Computed redesign of a nanobody against a bacterial Rieske (2Fe-2S) protein

The target was the Rieske (2Fe-2S) protein from Bacteria, possibly one domain of it.

Target sequence, numbered from 1 along the chain: MADRDESASTRRHLLTTASKVGMALGLVASYGTCGYVGYAYVRPRPGKKARLFVTELASLKAGDALDFVLPNGAKVAIARRGEGDDAESFVALSSVCPHLGCQVHWEAAKERFFCPCHNGTFDAAGQPTGGPPKADGTPLVRYPLVVEHGLLFLEVDEEALS

Starting nanobody, also numbered from 1 along the chain rather than by an antibody scheme: QVKLQESGGGLVQPGGSLRLSCASSVPVRKFFRTGWYRQAPGKQRELVAGITGGGTPYYADSVKGRFTISRDDAKNTVFLQMNSLTTEDTAVYYCNALLFKGDSLEDYWGQGTQVTVSS

Predicted complex (target, then binder):
């Protein structure tokens, strides 16, 4: 009598505890899943990239540069570093001086980018060499480049197209 | 290692001509630019002329029309033809080359050659 009652009571408590644990695990999984989905939905994600045609590789000789204007009006200096035909053989530098946002210009006879606003200077790699940019250690911003089938493309966020 | 060796300096009368040579241990086409600097006594070193890896020449205003930069890719040599020399052209002339190493721009210098324009 007492042994059967204790066994039935013990089995009932085990079933109740298992149910409570099961509900707790289900709630944790549900809240965890919702939290993960919410985080994944609102987290910043890499923007879609677009490729803008710049030039044929053959038209830009080593040591030469051209100015490229993005659809949003931003200006980019694009130079060929050397003889190679890969993306690493080129550099794309923002023509916006990091100090006050003035446009920089390439001066071939002085081998520099020059910002007229406070006489900032940068080398062909975009590294600061004089003026306020040198004091701050702030280089010109780089844009990614892609080479396909002898053509040079500038990679930009699709938002720059609108 | 990149090594640059100048030659062709010397003494010349005003109105005369000299040709400087810069022999490179590396093919000249691999540089972003190869060129010539000069330094007169008591003055800062200044660019005279450059030739890009693609063969595009450029000059300082003070020498434009009188000096010509050229290269011989088979000999890995850059030349500076200097015509109509004046005493203002008296300086030590240095060969200099710019080479990209990744995202960094490195420059290499020769030992220099003296050019003296004197009557």
């Amino acid at each position: 009598m007492a042994d059967r009652d204790e066994s039935a009571s013990t089995r009932r408590h085990l079933l109740t505890t298992a149910s409570k644990v099961g509900m707790a695990l289900g709630l944790v999984a549900s809240y965890g899943t919702c939290g993960y989905v919410g985080y994944a939905y609102v987290r910043p994600r890499p923007g879609k990239k677009a490729r803008l045609f710049v030039t044929e590789l053959a038209s830009l000789k080593a040591g030469d540069a051209l100015d490229f204007v993005l659809p949003n009006g931003a200006k980019v200096a694009i130079a060929r570093r050397g003889e190679g035909d890969d993306a690493e053989s080129f550099v794309a530098l923002s023509s916006v001086c990091p100090h006050l946002g003035c446009q920089v210009h390439w001066e071939a006879a002085k081998e520099r980018f020059f910002c007229p606003c406070h006489n900032g200077t940068f080398d062909a790699a975009g590294q600061p060499t004089g003026g306020p940019p040198k004091a701050d250690g702030t280089p010109l911003v780089r844009y990614p480049l892609v080479v396909e089938h002898g053509l040079l493309f500038l990679e930009v966020d699709e938002e720059a197209l609108s | 290692q990149v090594k640059l060796q100048e030659s062709g300096g010397g003494l010349v009368q005003p109105g005369g001509s000299l040709r400087l040579s810069c022999a490179s241990s590396v093919p000249v086409r691999k540089f972003f630019r190869t060129g010539w600097y000069r330094q007169a006594p008591g003055k800062q070193r200044e660019l005279v002329a450059g030739i890009t890896g693609g063969g595009t020449p450029y000059y300082a205003d003070s020498v434009k029309g009188r000096f010509t930069i050229s290269r011989d890719d088979a000999k890995n040599t850059v030349f500076l033809q200097m015509n109509s020399l004046t005493t203002e052209d008296t300086a030590v002339y240095y060969c200099n080359a710019l080479l990209f190493k990744g995202d960094s721009l490195e420059d290499y210098w020769g030992q220099g050659t003296q050019v003296t324009v004197s009557s």

All structures and outcomes below, including every statement about binding, are computational predictions; no experimental measurements were used.

1. Y58F, a mutation in CDR2 of the binder, was predicted to be deleterious relative to the starting design, which served as the first baseline. In the baseline, Y58 packed against A108 and E111 of the target and also formed an H-bond to E111. The model gave no reliable placement for F58, so its new contacts could not be read. Phenylalanine keeps the ring but lacks the hydroxyl, so loss of the H-bond to E111 may have contributed. Y58 was kept.

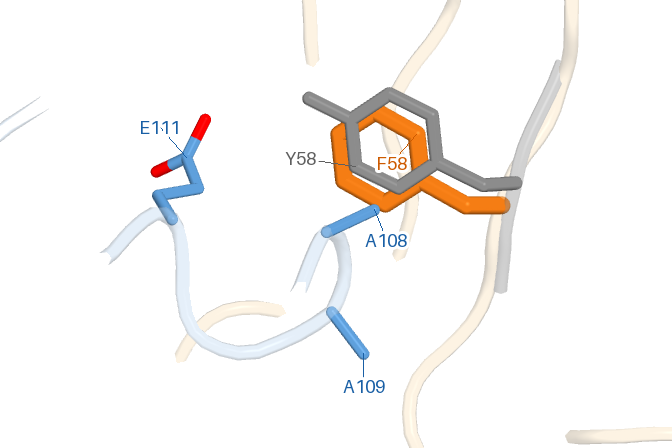
Close-up of Y58F, with the old side chain in gray, the new one in orange and target residues A108, A109 and E111 in blue. The close-ups each come from a single predicted structure, whose polar contacts are dashed; some don't hold up in repeat predictions, and the text doesn't count them.

2. F32S/T52A changed one residue in CDR1 and one in CDR2, and the design scored below the baseline. F32 had packed on G63, R81 and A124 of the target. T52 had packed on G63, and its side chain had formed an H-bond to the backbone of A62. Neither replacement was positioned with confidence. Serine is small and polar where the phenylalanine ring had lain, and alanine has no hydroxyl to replace threonine's, so both changes plausibly cost contacts. Their separate shares cannot be told from this pair, and neither was carried forward.

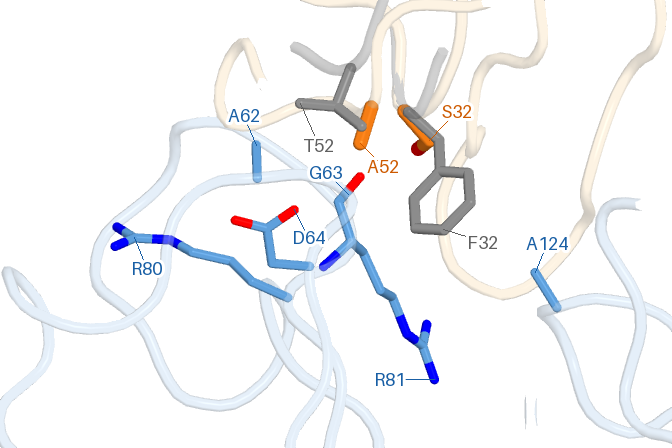
Close-up of F32S/T52A laid onto the earlier design's pose, with target residues A62, G63, D64, R80, R81 and A124.

3. G53Y placed a large aromatic side chain in CDR2, and the calculation strongly disfavored it. G53 had made only slight contact with A62 of the target, so little direct interaction was at stake. The predicted pose of the variant was too uncertain to show what Y53 would touch. One possible reason is bulk: glycine has no side chain, and the loop may have had no room for one here. The baseline stayed as it was.

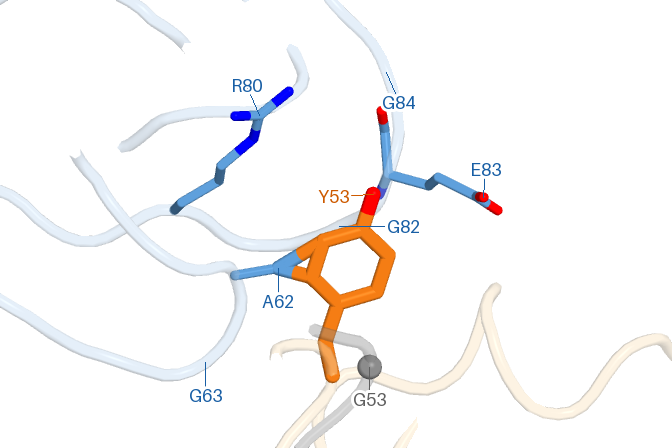
Close-up of G53Y, with target residues A62, G63, R80, G82, E83 and G84.

4. R29D/F32M altered two CDR1 positions and was predicted to be highly deleterious. In the baseline, R29 packed on E83 of the target and formed a salt bridge with it, while F32 packed on G63, R81 and A124. No dependable contacts could be assigned to D29 or M32. Aspartate reverses the charge at position 29 and would be expected to repel E83, but F32M was made at the same time, so the large loss cannot be pinned on either mutation. Both were dropped.

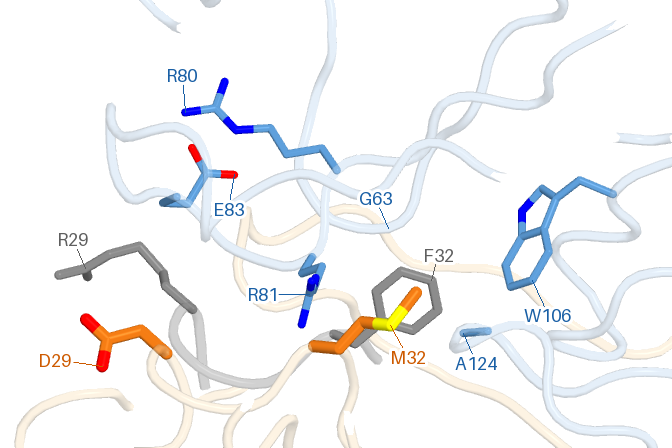
Close-up of R29D/F32M, with target residues G63, R80, R81, E83, W106 and A124.

5. G53D introduced a short, negatively charged side chain in CDR2, and it too was expected to reduce affinity by a wide margin. The glycine it replaced had only grazed A62. The variant's interface was not resolved with confidence, so the contacts do not explain the result directly. Aspartate is much smaller than tyrosine, which suggests that even a modest side chain at position 53 may be poorly tolerated. G53 remained.

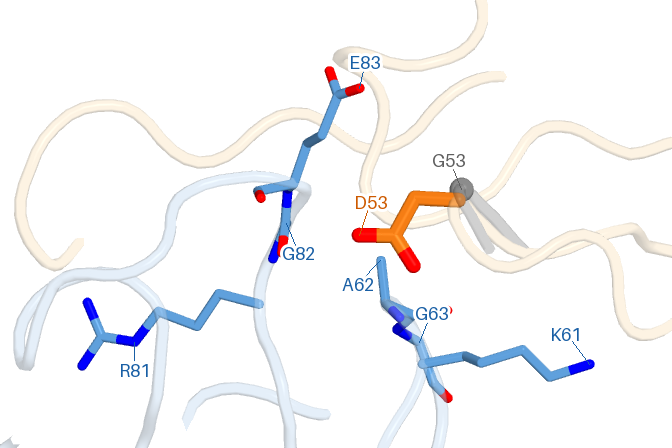
Close-up of G53D laid onto the earlier design's pose, with target residues K61, A62, G63, R81, G82 and E83.

6. R29K, a mutation in CDR1, was predicted to be neutral. R29 had packed on E83 of the target and formed a salt bridge with it, and K29 was modelled making both of the same interactions. Lysine keeps the positive charge, which probably explains why so little changed. With no gain over the baseline, the mutation was not carried forward.

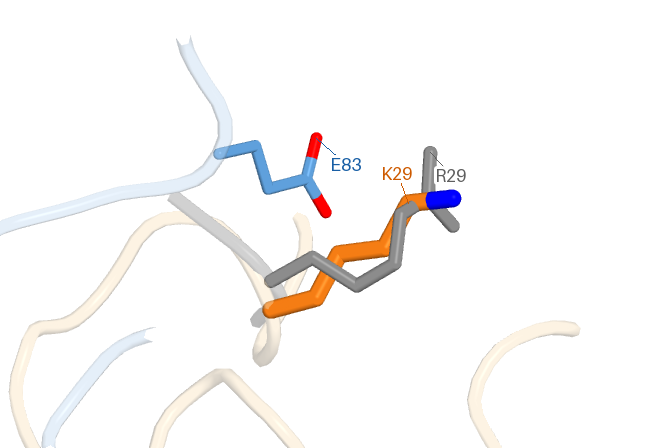
Close-up of R29K, with target residue E83.

7. G53K put a long, positively charged side chain in CDR2 and was predicted to destabilize the complex severely. G53 had touched A62 only lightly, and the model could not settle on a pose for K53. The acidic E83 lies nearby on the target, so a positive charge might have seemed suitable, yet lysine fared as badly as aspartate had. That makes charge an unlikely explanation and fits a general intolerance of side chains at this position. The baseline was unchanged.

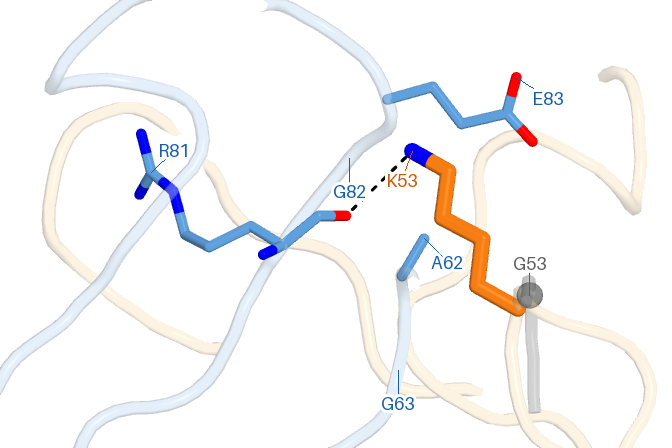
Close-up of G53K, with target residues A62, G63, R81, G82 and E83.

8. T52S/G53M changed two neighboring CDR2 residues, and the design scored far below the baseline. T52 had packed on G63 and used its side chain for an H-bond to the backbone of A62; G53 had made only a slight contact with A62. The modelled interface was again too uncertain to read. Serine retains a hydroxyl, whereas methionine adds a side chain where glycine had none, so M53 is the likelier source of the loss. The pair does not prove this, and both mutations were set aside.

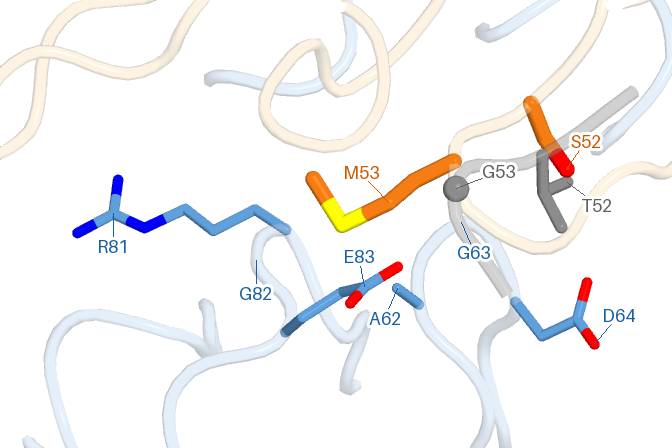
Close-up of T52S/G53M, with target residues A62, G63, D64, R81, G82 and E83.

9. F32W enlarged the aromatic side chain in CDR1 and scored level with the baseline. F32 had packed on G63, R81 and A124 of the target; W32 kept all three contacts and added A79 and R80. The wider contact brought no predicted benefit, and the contacts do not show why. They do suggest that a large aromatic residue can be accommodated here. F32 was retained.

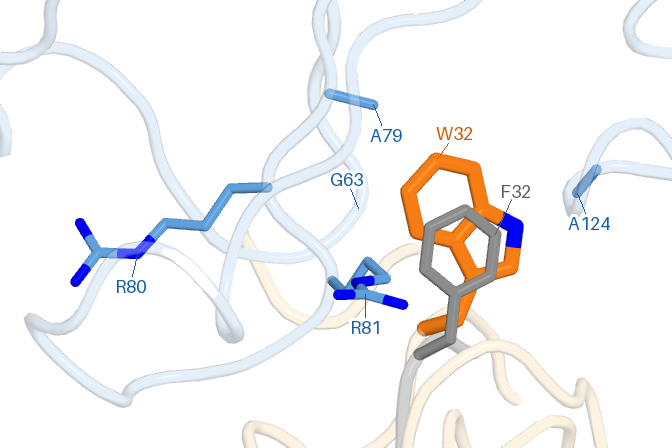
Close-up of F32W, with target residues G63, A79, R80, R81 and A124.

10. R29Q removed the positive charge at this CDR1 position, and the calculation neither favored nor disfavored it. The packing and salt bridge that R29 had made with E83 disappeared, leaving Q29 with only marginal contact to A62 and E83. Since the outcome hardly moved, the salt bridge probably contributed little to the predicted ranking. R29 stayed in the baseline.

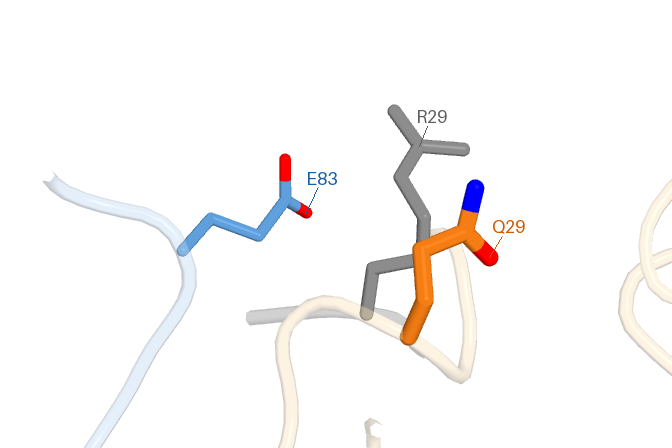
Close-up of R29Q, with target residue E83.

11. Y58E replaced the CDR2 tyrosine with an acidic residue and was predicted to be strongly deleterious. Y58 had packed on A108 and E111 and formed an H-bond to E111. The model offered no trustworthy position for E58. A second negative charge close to E111 would be expected to cause repulsion, which may be why this design fell further than Y58F had. The tyrosine was kept.

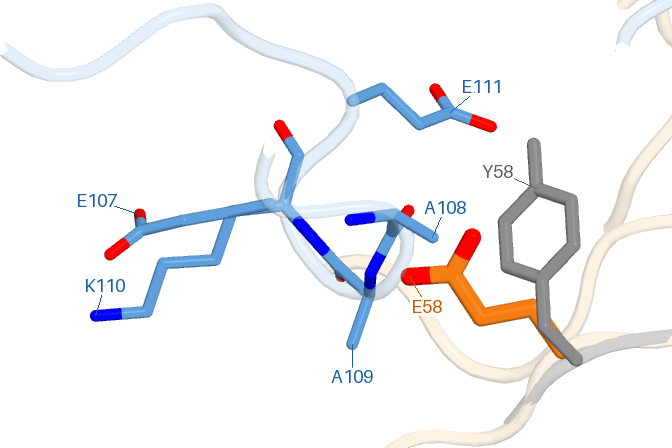
Close-up of Y58E laid onto the earlier design's pose, with target residues E107, A108, A109, K110 and E111.

12. F32Y/G54D combined a CDR1 mutation with one in CDR2, and a large loss of affinity was expected. F32 had packed on G63, R81 and A124, while G54 had formed a backbone-to-backbone H-bond with A62 of the target. Neither new residue could be placed reliably. Tyrosine keeps an aromatic ring, whereas aspartate adds a charged side chain to a glycine in close contact with the target, so G54D may have been the more disruptive change. The two were not tested apart, and neither was adopted.

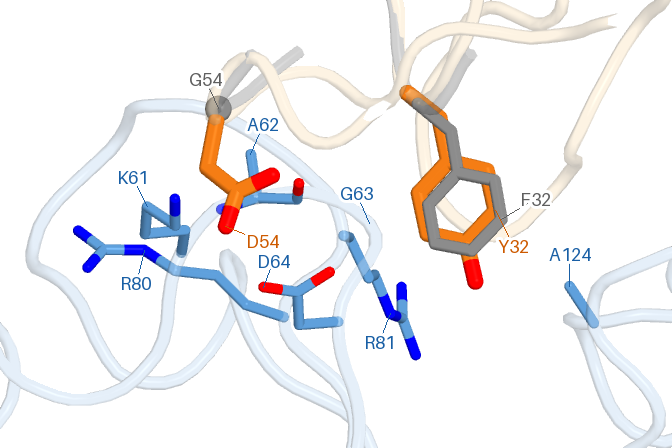
Close-up of F32Y/G54D laid onto the earlier design's pose, with target residues K61, A62, G63, D64, R80, R81 and A124.

13. L98W, a mutation in CDR3, was predicted to be highly beneficial and became the new baseline. L98 had made only slight contact with E111, whereas W98 packed on W106, E111 and A124 of the target. Elsewhere, F32 gained packing on A79 but lost it on A124, Y37 gained packing on E111, and Y58 lost its packing on A108. D103 gained a backbone H-bond to Q127 but lost its salt bridge with R81. The larger aromatic surface of tryptophan is a plausible main reason for the gain.

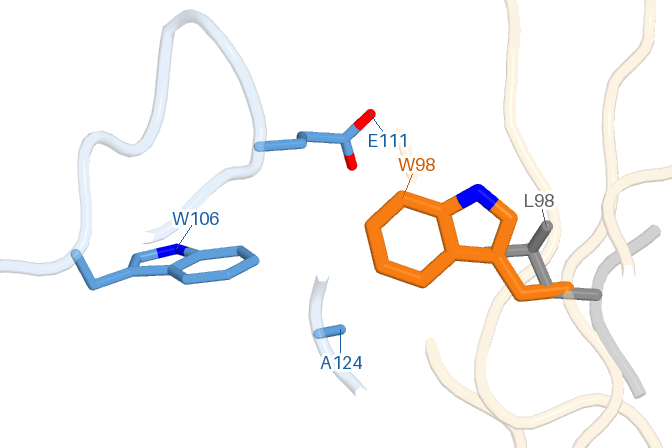
Close-up of L98W, with target residues W106, E111 and A124.

14. L99R/L105I, a pair in CDR3, scored above the L98W baseline and replaced it. Position 99 had no steady contact with the target before or after the change, and I105 packed on the same residues as L105: D123, A124 and A125. The differences appeared at neighboring positions. W98 gained an H-bond to E111 but lost its packing on W106 and E111, F100 gained packing on V91 and A124, and R29 lost its packing on E83. The direct contacts of the mutated residues do not explain the improvement, and the pair does not show which mutation mattered.

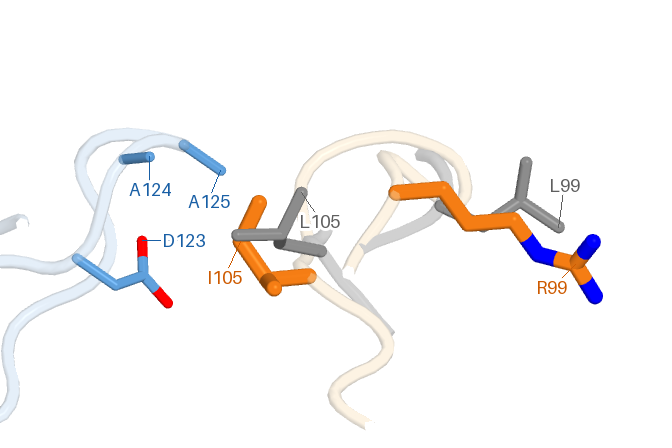
Close-up of L99R/L105I, with target residues D123, A124 and A125.

15. T34V, in CDR1, was predicted to be neutral against the new baseline. Neither T34 nor V34 made steady contact with the target. Exchanging a hydroxyl for a methyl group away from the interface would not be expected to alter binding much, and the prediction agreed. T34 was kept.

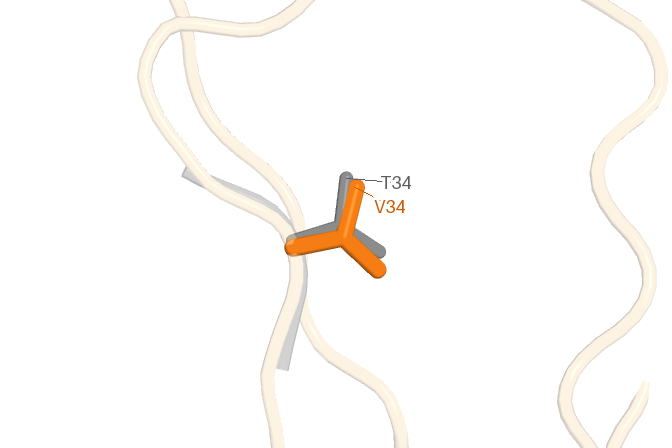
Close-up of T34V, with no target residue close enough to be drawn.

16. R33I/I105V changed one residue in CDR1 and one in CDR3, and was predicted to destabilize the complex greatly. R33 had formed a salt bridge with E111 of the target, and I105 had packed on D123, A124 and A125. The model assigned neither replacement a confident position. Isoleucine cannot form a salt bridge, while valine is only slightly smaller than isoleucine, so R33I is the likelier cause. The pair leaves that unproven, and both mutations were rejected.

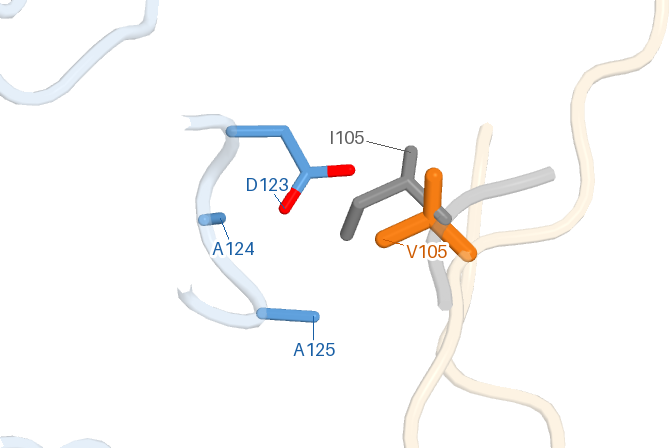
Close-up of the I105V mutation, with target residues D123, A124 and A125.

17. Y58L returned to the CDR2 position tested earlier, now alongside W98, R99 and I105, and was predicted to be beneficial. Y58 had formed an H-bond to E111; L58 made no steady contact with the target. In this background W98 also formed an H-bond to E111, which may have made the one from Y58 dispensable. That could reconcile the result with the loss seen for Y58F, but the contacts do not explain why leucine scored better. Y58L was carried forward.

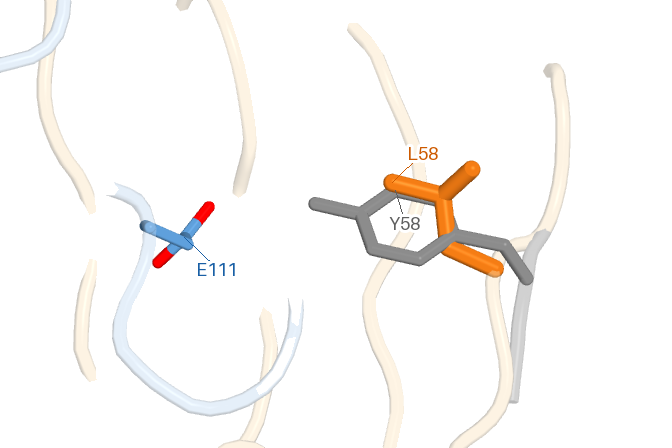
Close-up of Y58L, with target residue E111.

The best design overall carried Y58L, L98W, L99R and L105I, and was predicted to be far better than the starting nanobody.

Final design: QVKLQESGGGLVQPGGSLRLSCASSVPVRKFFRTGWYRQAPGKQRELVAGITGGGTPLYADSVKGRFTISRDDAKNTVFLQMNSLTTEDTAVYYCNAWRFKGDSIEDYWGQGTQVTVSS

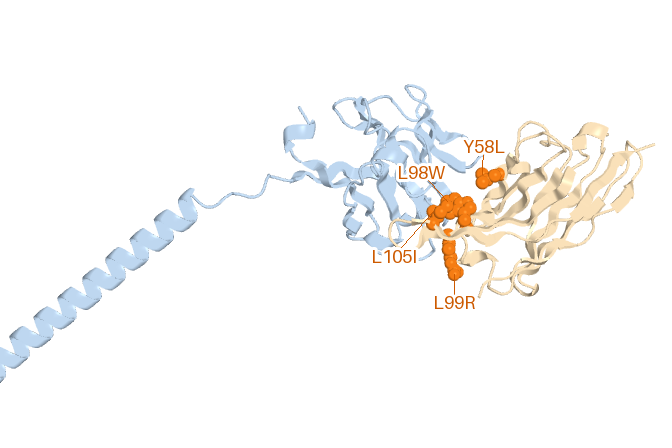
The whole final complex, with the target in pale blue, the binder in pale orange and the side chains that differ from the start as orange spheres.

What the target wants from a binder

The predictions favor a binder that answers the acidic E111 of the target with positive charge, H-bonds and an aromatic surface. In the final model, R33 formed a salt bridge with E111, while Y37 and W98 formed H-bonds to it. A tryptophan at position 98 had the clearest support, since L98W alone gave a large predicted gain. Keeping arginine at 33 looks prudent, although its replacement was tested only together with I105V.

Around A62 and G63, the predictions favor a compact CDR2. Position 53 should stay glycine: tyrosine, aspartate and lysine each brought a large predicted loss, and methionine did so alongside T52S. Glycine at 54 and threonine at 52 also look worth keeping for their H-bonds to A62, but their mutations were tested only in pairs. A large aromatic residue suits position 32, where phenylalanine and tryptophan scored alike.

Position 58 depends on its surroundings. Phenylalanine and glutamate were disfavored in the starting design, whereas leucine was favored once the CDR3 changes were present. An acidic residue there, close to E111, is best avoided. At position 29, arginine, lysine and glutamine were equivalent, so the salt bridge with E83 seems optional; aspartate fared badly, but only in a pair.

In CDR3, an aliphatic residue at 105 suits the patch formed by D123 and A125, though the benefit of L105I was never separated from that of L99R. F100, packed on R81, V91, A124 and A125, and D103, in a salt bridge with R142, also appear to support the interface, but neither was mutated, so their importance is inferred from contacts alone.